# Antibody swaps against an acidic loop of ferrous iron transport protein A

The surface covered by this antibody Fv centred on an aspartate-rich loop of ferrous iron transport protein A from Pseudonocardiaceae. Beside the loop lay a mostly helical patch of leucine, proline and valine, and two target arginines added positive charge to the site. All structures and binding outcomes described here came from computation, and none was measured.

Target sequence: MEPRRGVIAPELERWSRDADDGDRRTALVRLRGGAEVERAAERLTSLGMEVTSSGPGSVVGTVSPPVLRLIGQETWVLAVEGPRTLRSLQHG

Starting antibody: VH: QVQLVQSGAEVKKPGASVKVSCKAFGYNFTNSVIHWVRQAPGQGLEWVGWIIPHNGFTRYAQKFQGRVTMTRDTSISTAYMELSRLRSDDTAVYYCARISRTGRLPGSSWGQGTMVTVSS VL: DIQMTQSPSSVSASVGDRVTIACQASQYISDYLNWYQQRPGKAPQLLIYKATSLASGVPSRFSGSGSGTDFTLTINSLQPEDFATYYCQQYYGTSYTFGGGTKLEIK

In silico complex, binder last:
Amino acid sequence: MEPRRGVIAPELERWSRDADDGDRRTALVRLRGGAEVERAAERLTSLGMEVTSSGPGSVVGTVSPPVLRLIGQETWVLAVEGPRTLRSLQHG
Amino acid sequence: QVQLVQSGAEVKKPGASVKVSCKAFGYNFTNSVIHWVRQAPGQGLEWVGWIIPHNGFTRYAQKFQGRVTMTRDTSISTAYMELSRLRSDDTAVYYCARISRTGRLPGSSWGQGTMVTVSS
Amino acid sequence: DIQMTQSPSSVSASVGDRVTIACQASQYISDYLNWYQQRPGKAPQLLIYKATSLASGVPSRFSGSGSGTDFTLTINSLQPEDFATYYCQQYYGTSYTFGGGTKLEIK
Repeated sequence: MEPRRGVIAPELERWSRDADDGDRRTALVRLRGGAEVERAAERLTSLGMEVTSSGPGSVVGTVSPPVLRLIGQETWVLAVEGPRTLRSLQHG
Repeated sequence: QVQLVQSGAEVKKPGASVKVSCKAFGYNFTNSVIHWVRQAPGQGLEWVGWIIPHNGFTRYAQKFQGRVTMTRDTSISTAYMELSRLRSDDTAVYYCARISRTGRLPGSSWGQGTMVTVSS
Repeated sequence: DIQMTQSPSSVSASVGDRVTIACQASQYISDYLNWYQQRPGKAPQLLIYKATSLASGVPSRFSGSGSGTDFTLTINSLQPEDFATYYCQQYYGTSYTFGGGTKLEIK
């Protein structure tokens, strides 16, 4: 099954095209409203994400290309984004 | 000197199970997905599934759901594929492989194959 | 799972000929497609990745084209070592399916 349209940010799609299956990249997963962050983090871990942190409406960790595509199929996932969003979070 | 070395040929009766091993050499075993692909005599390649050795997560072709289990032991850099309730049309060479998306996995990205023969 | 249909299933050709092999996906797969060569009794070897890119050490007489659902492998000026079976394989989804193969035989 393919990822839901528009969920995976273009920069991650481009990275995934050029990555091997075992390559890993930091990603931020934005949750749809109503999703509990702890439950979402547990589900993302079970899909193969290596979770490093979480915050309101979001979970951060590393993904491989096959894991990214699995995450993109989840209906409770609003978007999956790359490191520039993480840089924003770090600076406030 | 990257190699995937598989266990030896197996002869099984219908209804039995078989477990094939695949030992990795020359790279960090947890850094690549291991795929299993089979080929019946005179037939094409058929993808069975993959395992992520880092965390043990698996995905199987729909045809094999419920009959295949893929595992690994990272302490000995070895992946395993077990196929149960064997029937004669499971007779095939079973390969483990690192399937490259980028061409960076050159050379011996495929094991030598393990012949599994299922006969009465 | 995404179905991959190869044609023809076999082809006879002579050394020096140009051969084309087609592969069609049952749904859009972008350029997430590999081509493999398999010689008798050997494991498959990667020829083309990302639909058009030659793998390391592959002669320039091999080329790949296509995107979306329709893909072609072309072999220009066949050499004796090119008589083998060729497979396409998609990696767009989470399952990695192969085409049925094309056997290239000496005429």

Residues are numbered sequentially along each chain, not by an antibody scheme. Antibody residues are marked heavy or light, and all others belong to the target. Each design was built on and compared with the reference, meaning the best design up to that point, initially the starting antibody.

## 1. Heavy N31H/H35Y and light Y32L/G93Q

Heavy His35 hydrogen-bonded to Asp21 and light Tyr32 lay against Arg17, while heavy Asn31 and light Gly93 only grazed Gly22 and Arg69, respectively. The four swaps were predicted to be beneficial, and this design became the reference.

Heavy Tyr35 kept the bond to Asp21 and also packed against it, and light Leu32 stayed on Arg17. Heavy His31 made only glancing contacts and light Gln93 no steady ones. Elsewhere, the light Tyr91 backbone gained a bond to Arg69, while heavy Arg101 lost several contacts. A snugger fit around Asp21 may have helped, but no swap was isolated.

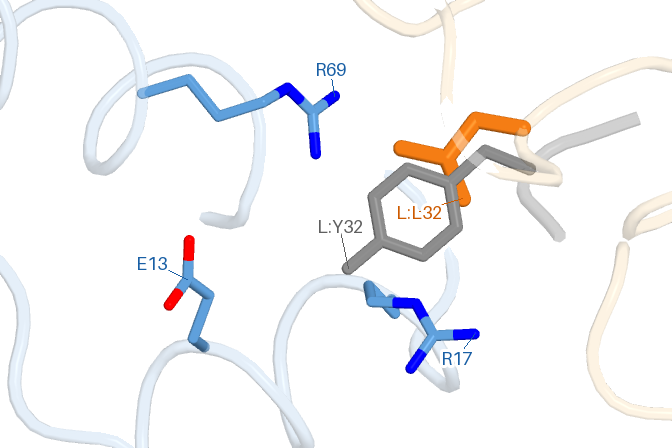
Light Y32L is shown with the old side chain in gray, the new one in orange, and target Glu13, Arg17 and Arg69 in blue. Only one of the repeated predictions is pictured each time, with dashes for its possible hydrogen bonds; the text goes by what most predictions agree on, which may be fewer bonds.

## 2. Heavy Y35K/F57Q/S100Y/R101V

Heavy Tyr35, Ser100 and Arg101 held Asp20 and Asp21 through hydrogen bonds and a salt bridge, and heavy Phe57 covered Leu47, Gly48, Val67 and Leu70. Replacing all four was predicted to be strongly deleterious. No reliable pose emerged, perhaps because both aspartates lost their partners at once.

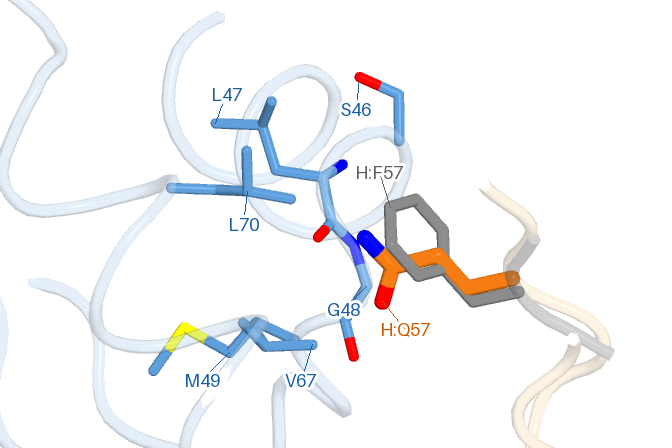
Heavy F57Q, with the variant laid onto the earlier pose, is shown near target Leu47, Gly48, Val67 and Leu70.

## 3. Light Y92N

Light Tyr92 hydrogen-bonded to Arg69 through its backbone. Asparagine here was predicted to be deleterious. It lost the bond and only brushed Arg69, which suggested that a side chain can influence where its own backbone sits.

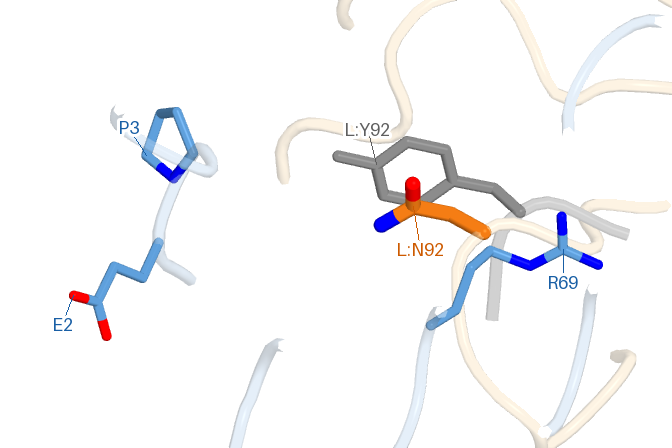
Light Y92N is shown with target Glu2, Pro3 and Arg69.

## 4. Heavy R101K

In CDR-H3, heavy Arg101 formed a salt bridge with Asp21 and a backbone hydrogen bond to Asp20. The swap to lysine was predicted to be deleterious.

Heavy Lys101 kept both interactions and added contacts with Ala19 and Asp20, but its charge sat close to Arg69. Light Tyr91 lost its bond to that arginine, and light Thr94 left Leu70. Repulsion between the positive charges may have outweighed the gains.

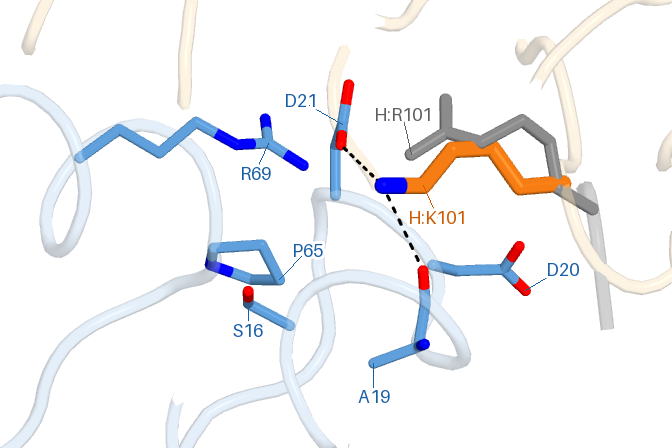
Heavy R101K is shown among target Ala19, Asp20, Asp21 and Arg69.

## 5. Heavy I52Y/T102K and light Y91D/Y96N

Heavy Ile52 skimmed Ser64 and Val67, and heavy Thr102 rested on Ala19 and Asp20, with a backbone bond to the latter. Light Tyr91 and Tyr96 bonded to Arg69 and Asp21, respectively. This combination was predicted to be strongly deleterious and could not be placed with confidence. Crowding by the larger heavy-chain residues or loss of an Asp21 partner could have been responsible.

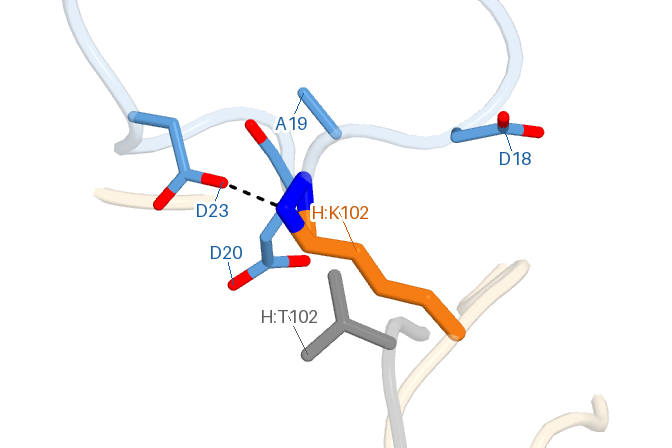
Heavy T102K is shown beside target Asp18, Ala19, Asp20 and Asp23.

## 6. Heavy F57P/R101K/P106K

Heavy Phe57 in CDR-H2 covered the hydrophobic patch, heavy Arg101 engaged Asp20 and Asp21, and heavy Pro106 had no steady target contact. Together the swaps were predicted to be beneficial, and all three were carried into the new reference.

Heavy Pro57 touched only Gly48. Heavy Lys101 packed against Asp20 and kept the backbone bond without bridging to Asp21, and heavy Lys106 made no lasting contact. Heavy Arg104 lost its salt bridges to Asp20 and Asp23, and light Tyr91 its bond to Arg69. These mostly diminished contacts did not explain the gain.

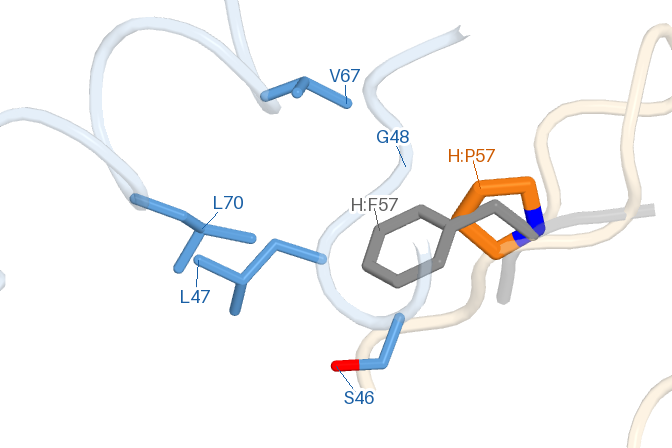
Heavy F57P is shown against target Leu47, Gly48, Val67 and Leu70.

## 7. Heavy S100D/K101Y and light Y96H

Heavy Ser100 and Lys101 both hydrogen-bonded to Asp20, as light Tyr96 did to Asp21. The design was predicted to be strongly deleterious, with no dependable pose. Adding a carboxylate and removing a positive charge beside an acidic loop plausibly caused repulsion.

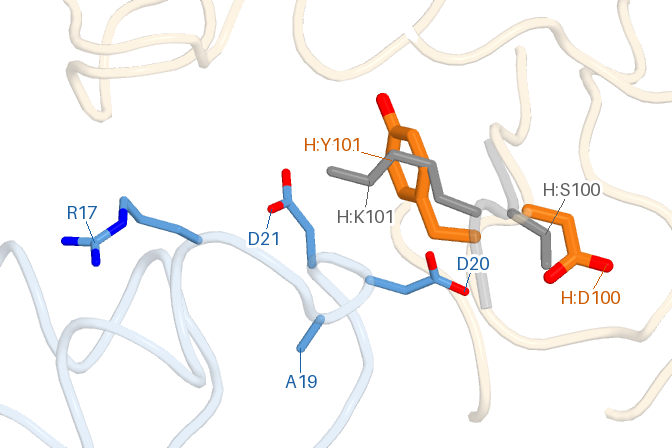
Heavy S100D/K101Y, with the variant laid onto the earlier pose, is shown near target Arg17, Ala19, Asp20 and Asp21.

## 8. Heavy Y35H/K101N and light Y92L

Heavy Tyr35 and Lys101 bonded to and pressed against Asp21 and Asp20, respectively, while light Tyr92 now scarcely reached Arg69. These swaps were predicted to be strongly deleterious.

Heavy His35 and Asn101 kept the hydrogen bonds but lost the packing, and light Leu92 gained a backbone bond to Arg69. A looser, less positively charged fit at the acidic loop probably cost more than that bond returned.

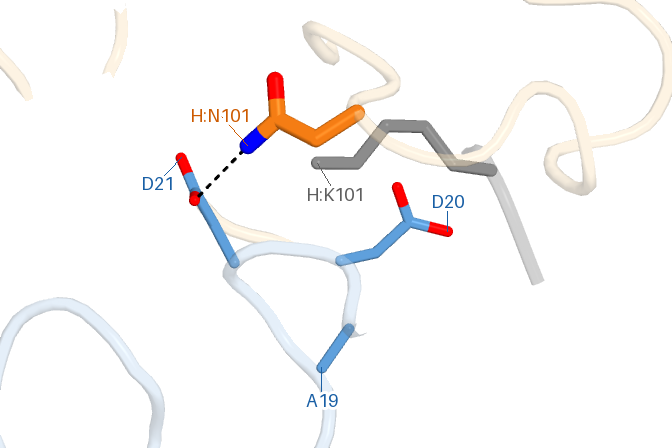
Heavy K101N, with the old binder laid onto the new pose, is shown with target Ala19, Asp20 and Asp21.

## 9. Heavy P57M/S100L and light K50N/T94K

Heavy Pro57 touched Gly48, and heavy Ser100 bonded to Asp20. Light Lys50 formed a salt bridge with Asp18, and light Thr94 lay on Pro66 and Leu70. The net effect was predicted to be neutral, so the reference stayed.

Heavy Met57 spread across Ser46, Leu47 and Gly48, and heavy Leu100 traded the Asp20 bond for packing. Light Asn50 engaged Arg17, while light Lys94 only grazed Leu70. Light Tyr91 regained its Arg69 bond as light Tyr96 lost its bond to Asp21. Gains and losses may have cancelled.

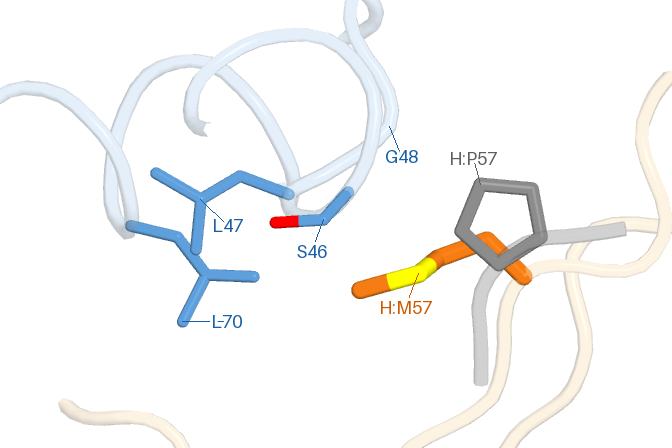
Heavy P57M is shown beside target Ser46, Leu47, Gly48 and Leu70.

## 10. Heavy H54D/N55V/K101Y

Heavy His54 leaned on Arg24 and bonded to Glu50, heavy Asn55 bonded to the Gly48 backbone, and heavy Lys101 held Asp20. Changing the three was predicted to be strongly deleterious and left the pose uncertain. Possible causes included an aspartate facing Glu50, a valine side chain unable to hydrogen-bond, and the lost positive charge.

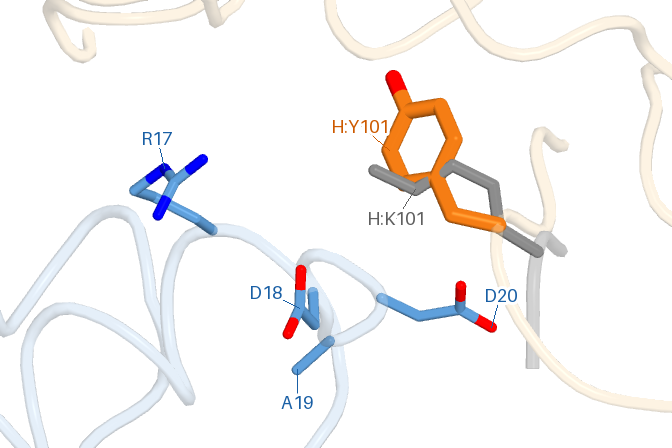
Heavy K101Y is shown with target Arg17, Asp18, Ala19 and Asp20.

## 11. Heavy Y35H/P57F/K101R and light Q93S

Heavy Tyr35, Pro57 and Lys101 contacted Asp21, Gly48 and Asp20, respectively, and light Gln93 now rested on Met1. This set was predicted to be strongly deleterious, and no trustworthy pose was available to explain why. All three heavy swaps restored starting residues, so their value may have depended on the surrounding sequence.

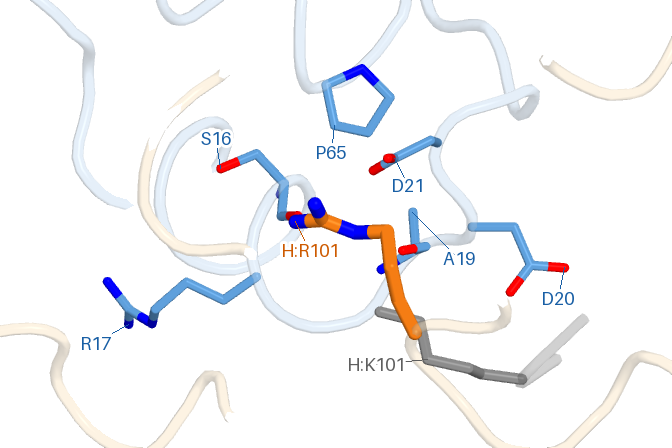
Heavy K101R, with the variant laid onto the earlier pose, is shown near target Ser16, Ala19, Asp20 and Asp21.

## 12. Light T94V

Light Thr94 in CDR-L3 sat against Pro66 and Leu70. Valine was predicted to be neutral and was not kept. Similar in size and shape, it made the same contacts, suggesting that the threonine hydroxyl contributed little.

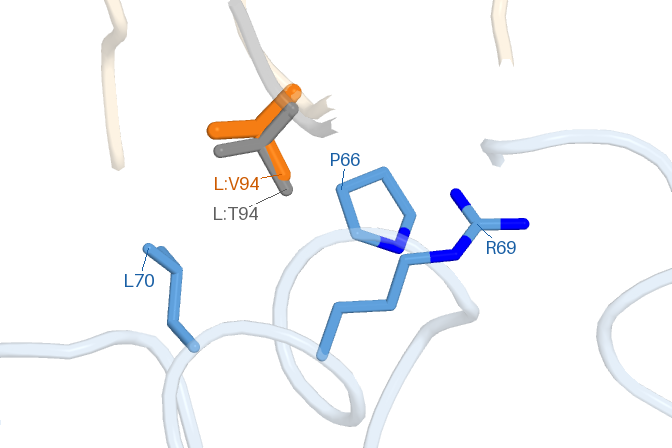
Light T94V is shown with target Pro66, Arg69 and Leu70.

## 13. Heavy P57F

Heavy Pro57 packed against Gly48 alone. The return to phenylalanine was predicted to be deleterious.

The ring again reached Leu47, Val67 and Leu70, and light Tyr91 recovered its Arg69 bond, but heavy Asn55 lost its bond to the Gly48 backbone. Proline may have held CDR-H2 in a shape suited to that bond, which in this background seemed to be worth more than broader hydrophobic coverage.

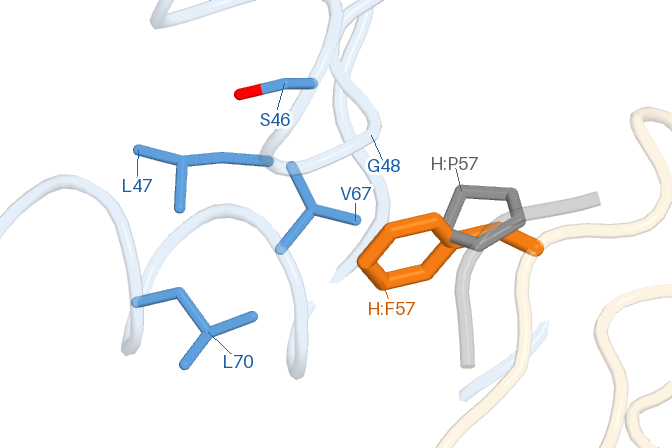
Heavy P57F is shown against target Leu47, Gly48, Val67 and Leu70.

## 14. Light T94I

The reference still had light Thr94 on Pro66 and Leu70. Isoleucine was predicted to be deleterious, and it retained only the Leu70 contact. A larger branched side chain may have fitted poorly where valine was tolerated. Lysine had lost Pro66 too in the neutral design 9, but it is more flexible and came with other swaps.

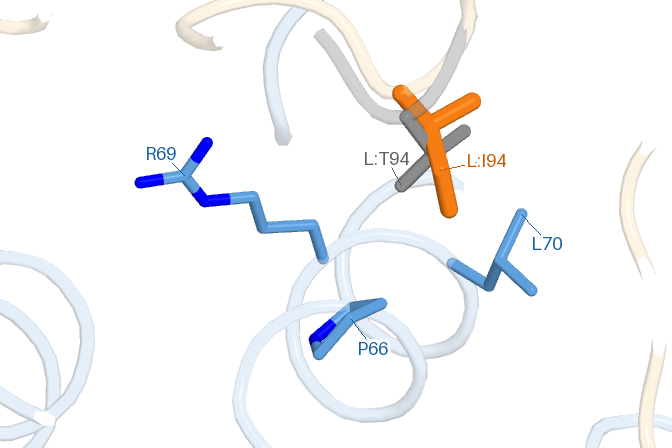
Light T94I is shown with target Pro66, Arg69 and Leu70.

## 15. Heavy K101N

Heavy Lys101 lay along Asp20 and bonded to it through the backbone. On its own, asparagine was predicted to be strongly deleterious. The backbone bond survived but the packing did not, pointing to side-chain length and positive charge as the likely assets. This swap could also have accounted for much of the loss in design 8.

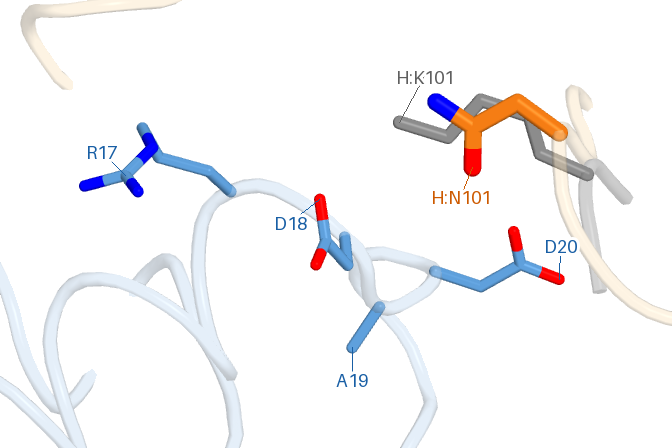
Heavy K101N is shown beside target Arg17, Asp18, Ala19 and Asp20.

## 16. Heavy N55Y/K101H/T102R

Heavy Asn55 bonded to the Gly48 backbone, heavy Lys101 held Asp20, and heavy Thr102 contacted both Ala19 and Asp20. The three swaps were predicted to be strongly deleterious and gave no convincing pose. Bulkier residues may have disrupted two close-fitting sites, and a mostly uncharged histidine was probably a poor substitute for lysine.

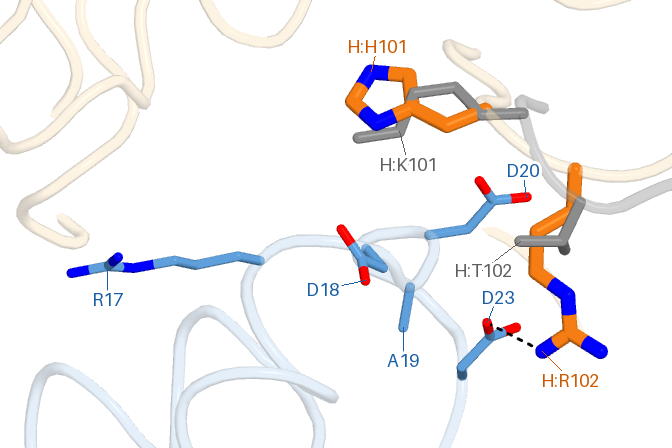
Heavy K101H/T102R is shown with target Asp18, Ala19, Asp20 and Asp23.

## 17. Light Y92N

In this reference, light Tyr92 made only faint contact with Arg69. Asparagine was predicted to be beneficial, and the design became the reference.

Light Asn92 formed a backbone hydrogen bond to Arg69. The same swap had removed that bond in design 3, where it was predicted to be deleterious. Its value therefore seemed to depend on how the backbone met Arg69 in each heavy-chain background.

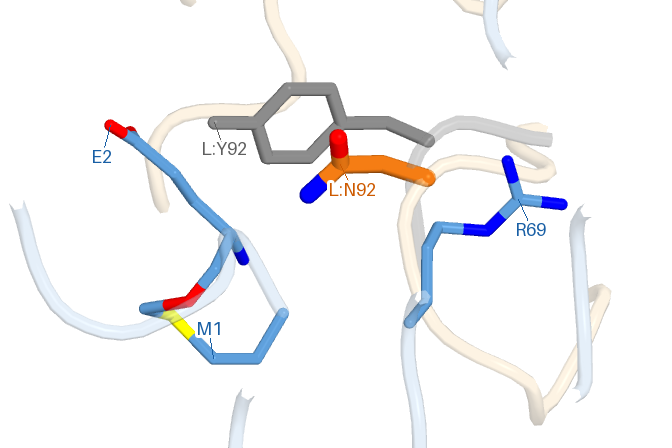
Light Y92N is shown with target Met1, Glu2 and Arg69.

## The resulting antibody

Design 17 was the best overall and was predicted to be far better than the starting antibody, with moderate confidence in its modelled interface. It carried heavy N31H/H35Y/F57P/R101K/P106K and light Y32L/Y92N/G93Q.

Final antibody: VH: QVQLVQSGAEVKKPGASVKVSCKAFGYNFTHSVIYWVRQAPGQGLEWVGWIIPHNGPTRYAQKFQGRVTMTRDTSISTAYMELSRLRSDDTAVYYCARISKTGRLKGSSWGQGTMVTVSS VL: DIQMTQSPSSVSASVGDRVTIACQASQYISDLLNWYQQRPGKAPQLLIYKATSLASGVPSRFSGSGSGTDFTLTINSLQPEDFATYYCQQYNQTSYTFGGGTKLEIK

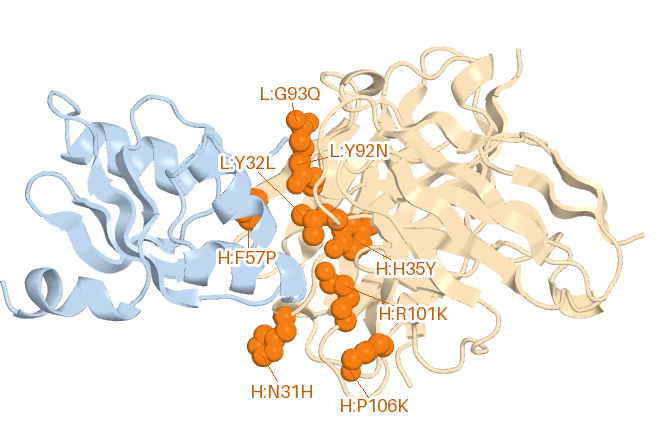
The whole final complex is shown with the target in pale blue, the antibody in pale orange, and side chains that differ from the start as orange spheres.

## What this target wants from a binder

The predictions favored surrounding Asp20 and Asp21 with hydrogen-bond donors. Heavy Tyr35 and light Tyr96 served Asp21, while the small polar heavy Ser100 and Thr102 and the CDR-H3 backbone served Asp20. The clearest preference was for a long, positively charged side chain at heavy 101. Arginine beat lysine in the one direct comparison, and lysine was kept only in combination with heavy F57P/P106K.

Around that core, the predictions favored proline over phenylalanine at heavy 57, a compact threonine or valine at light 94, and a residue at light 92 that let the backbone bond to Arg69. The best design also paired heavy His54 with Glu50, heavy Asn55 with Gly48, light Asp31 with Arg17, and light Lys50 with Asp18, although none of these was tested alone.

The predictions disfavored uncharged residues at heavy 101, isoleucine at light 94, and combinations that set new acidic groups against the target's carboxylates. Replacing several polar contacts together usually fared badly, and extra contacts alone did not ensure better predicted binding.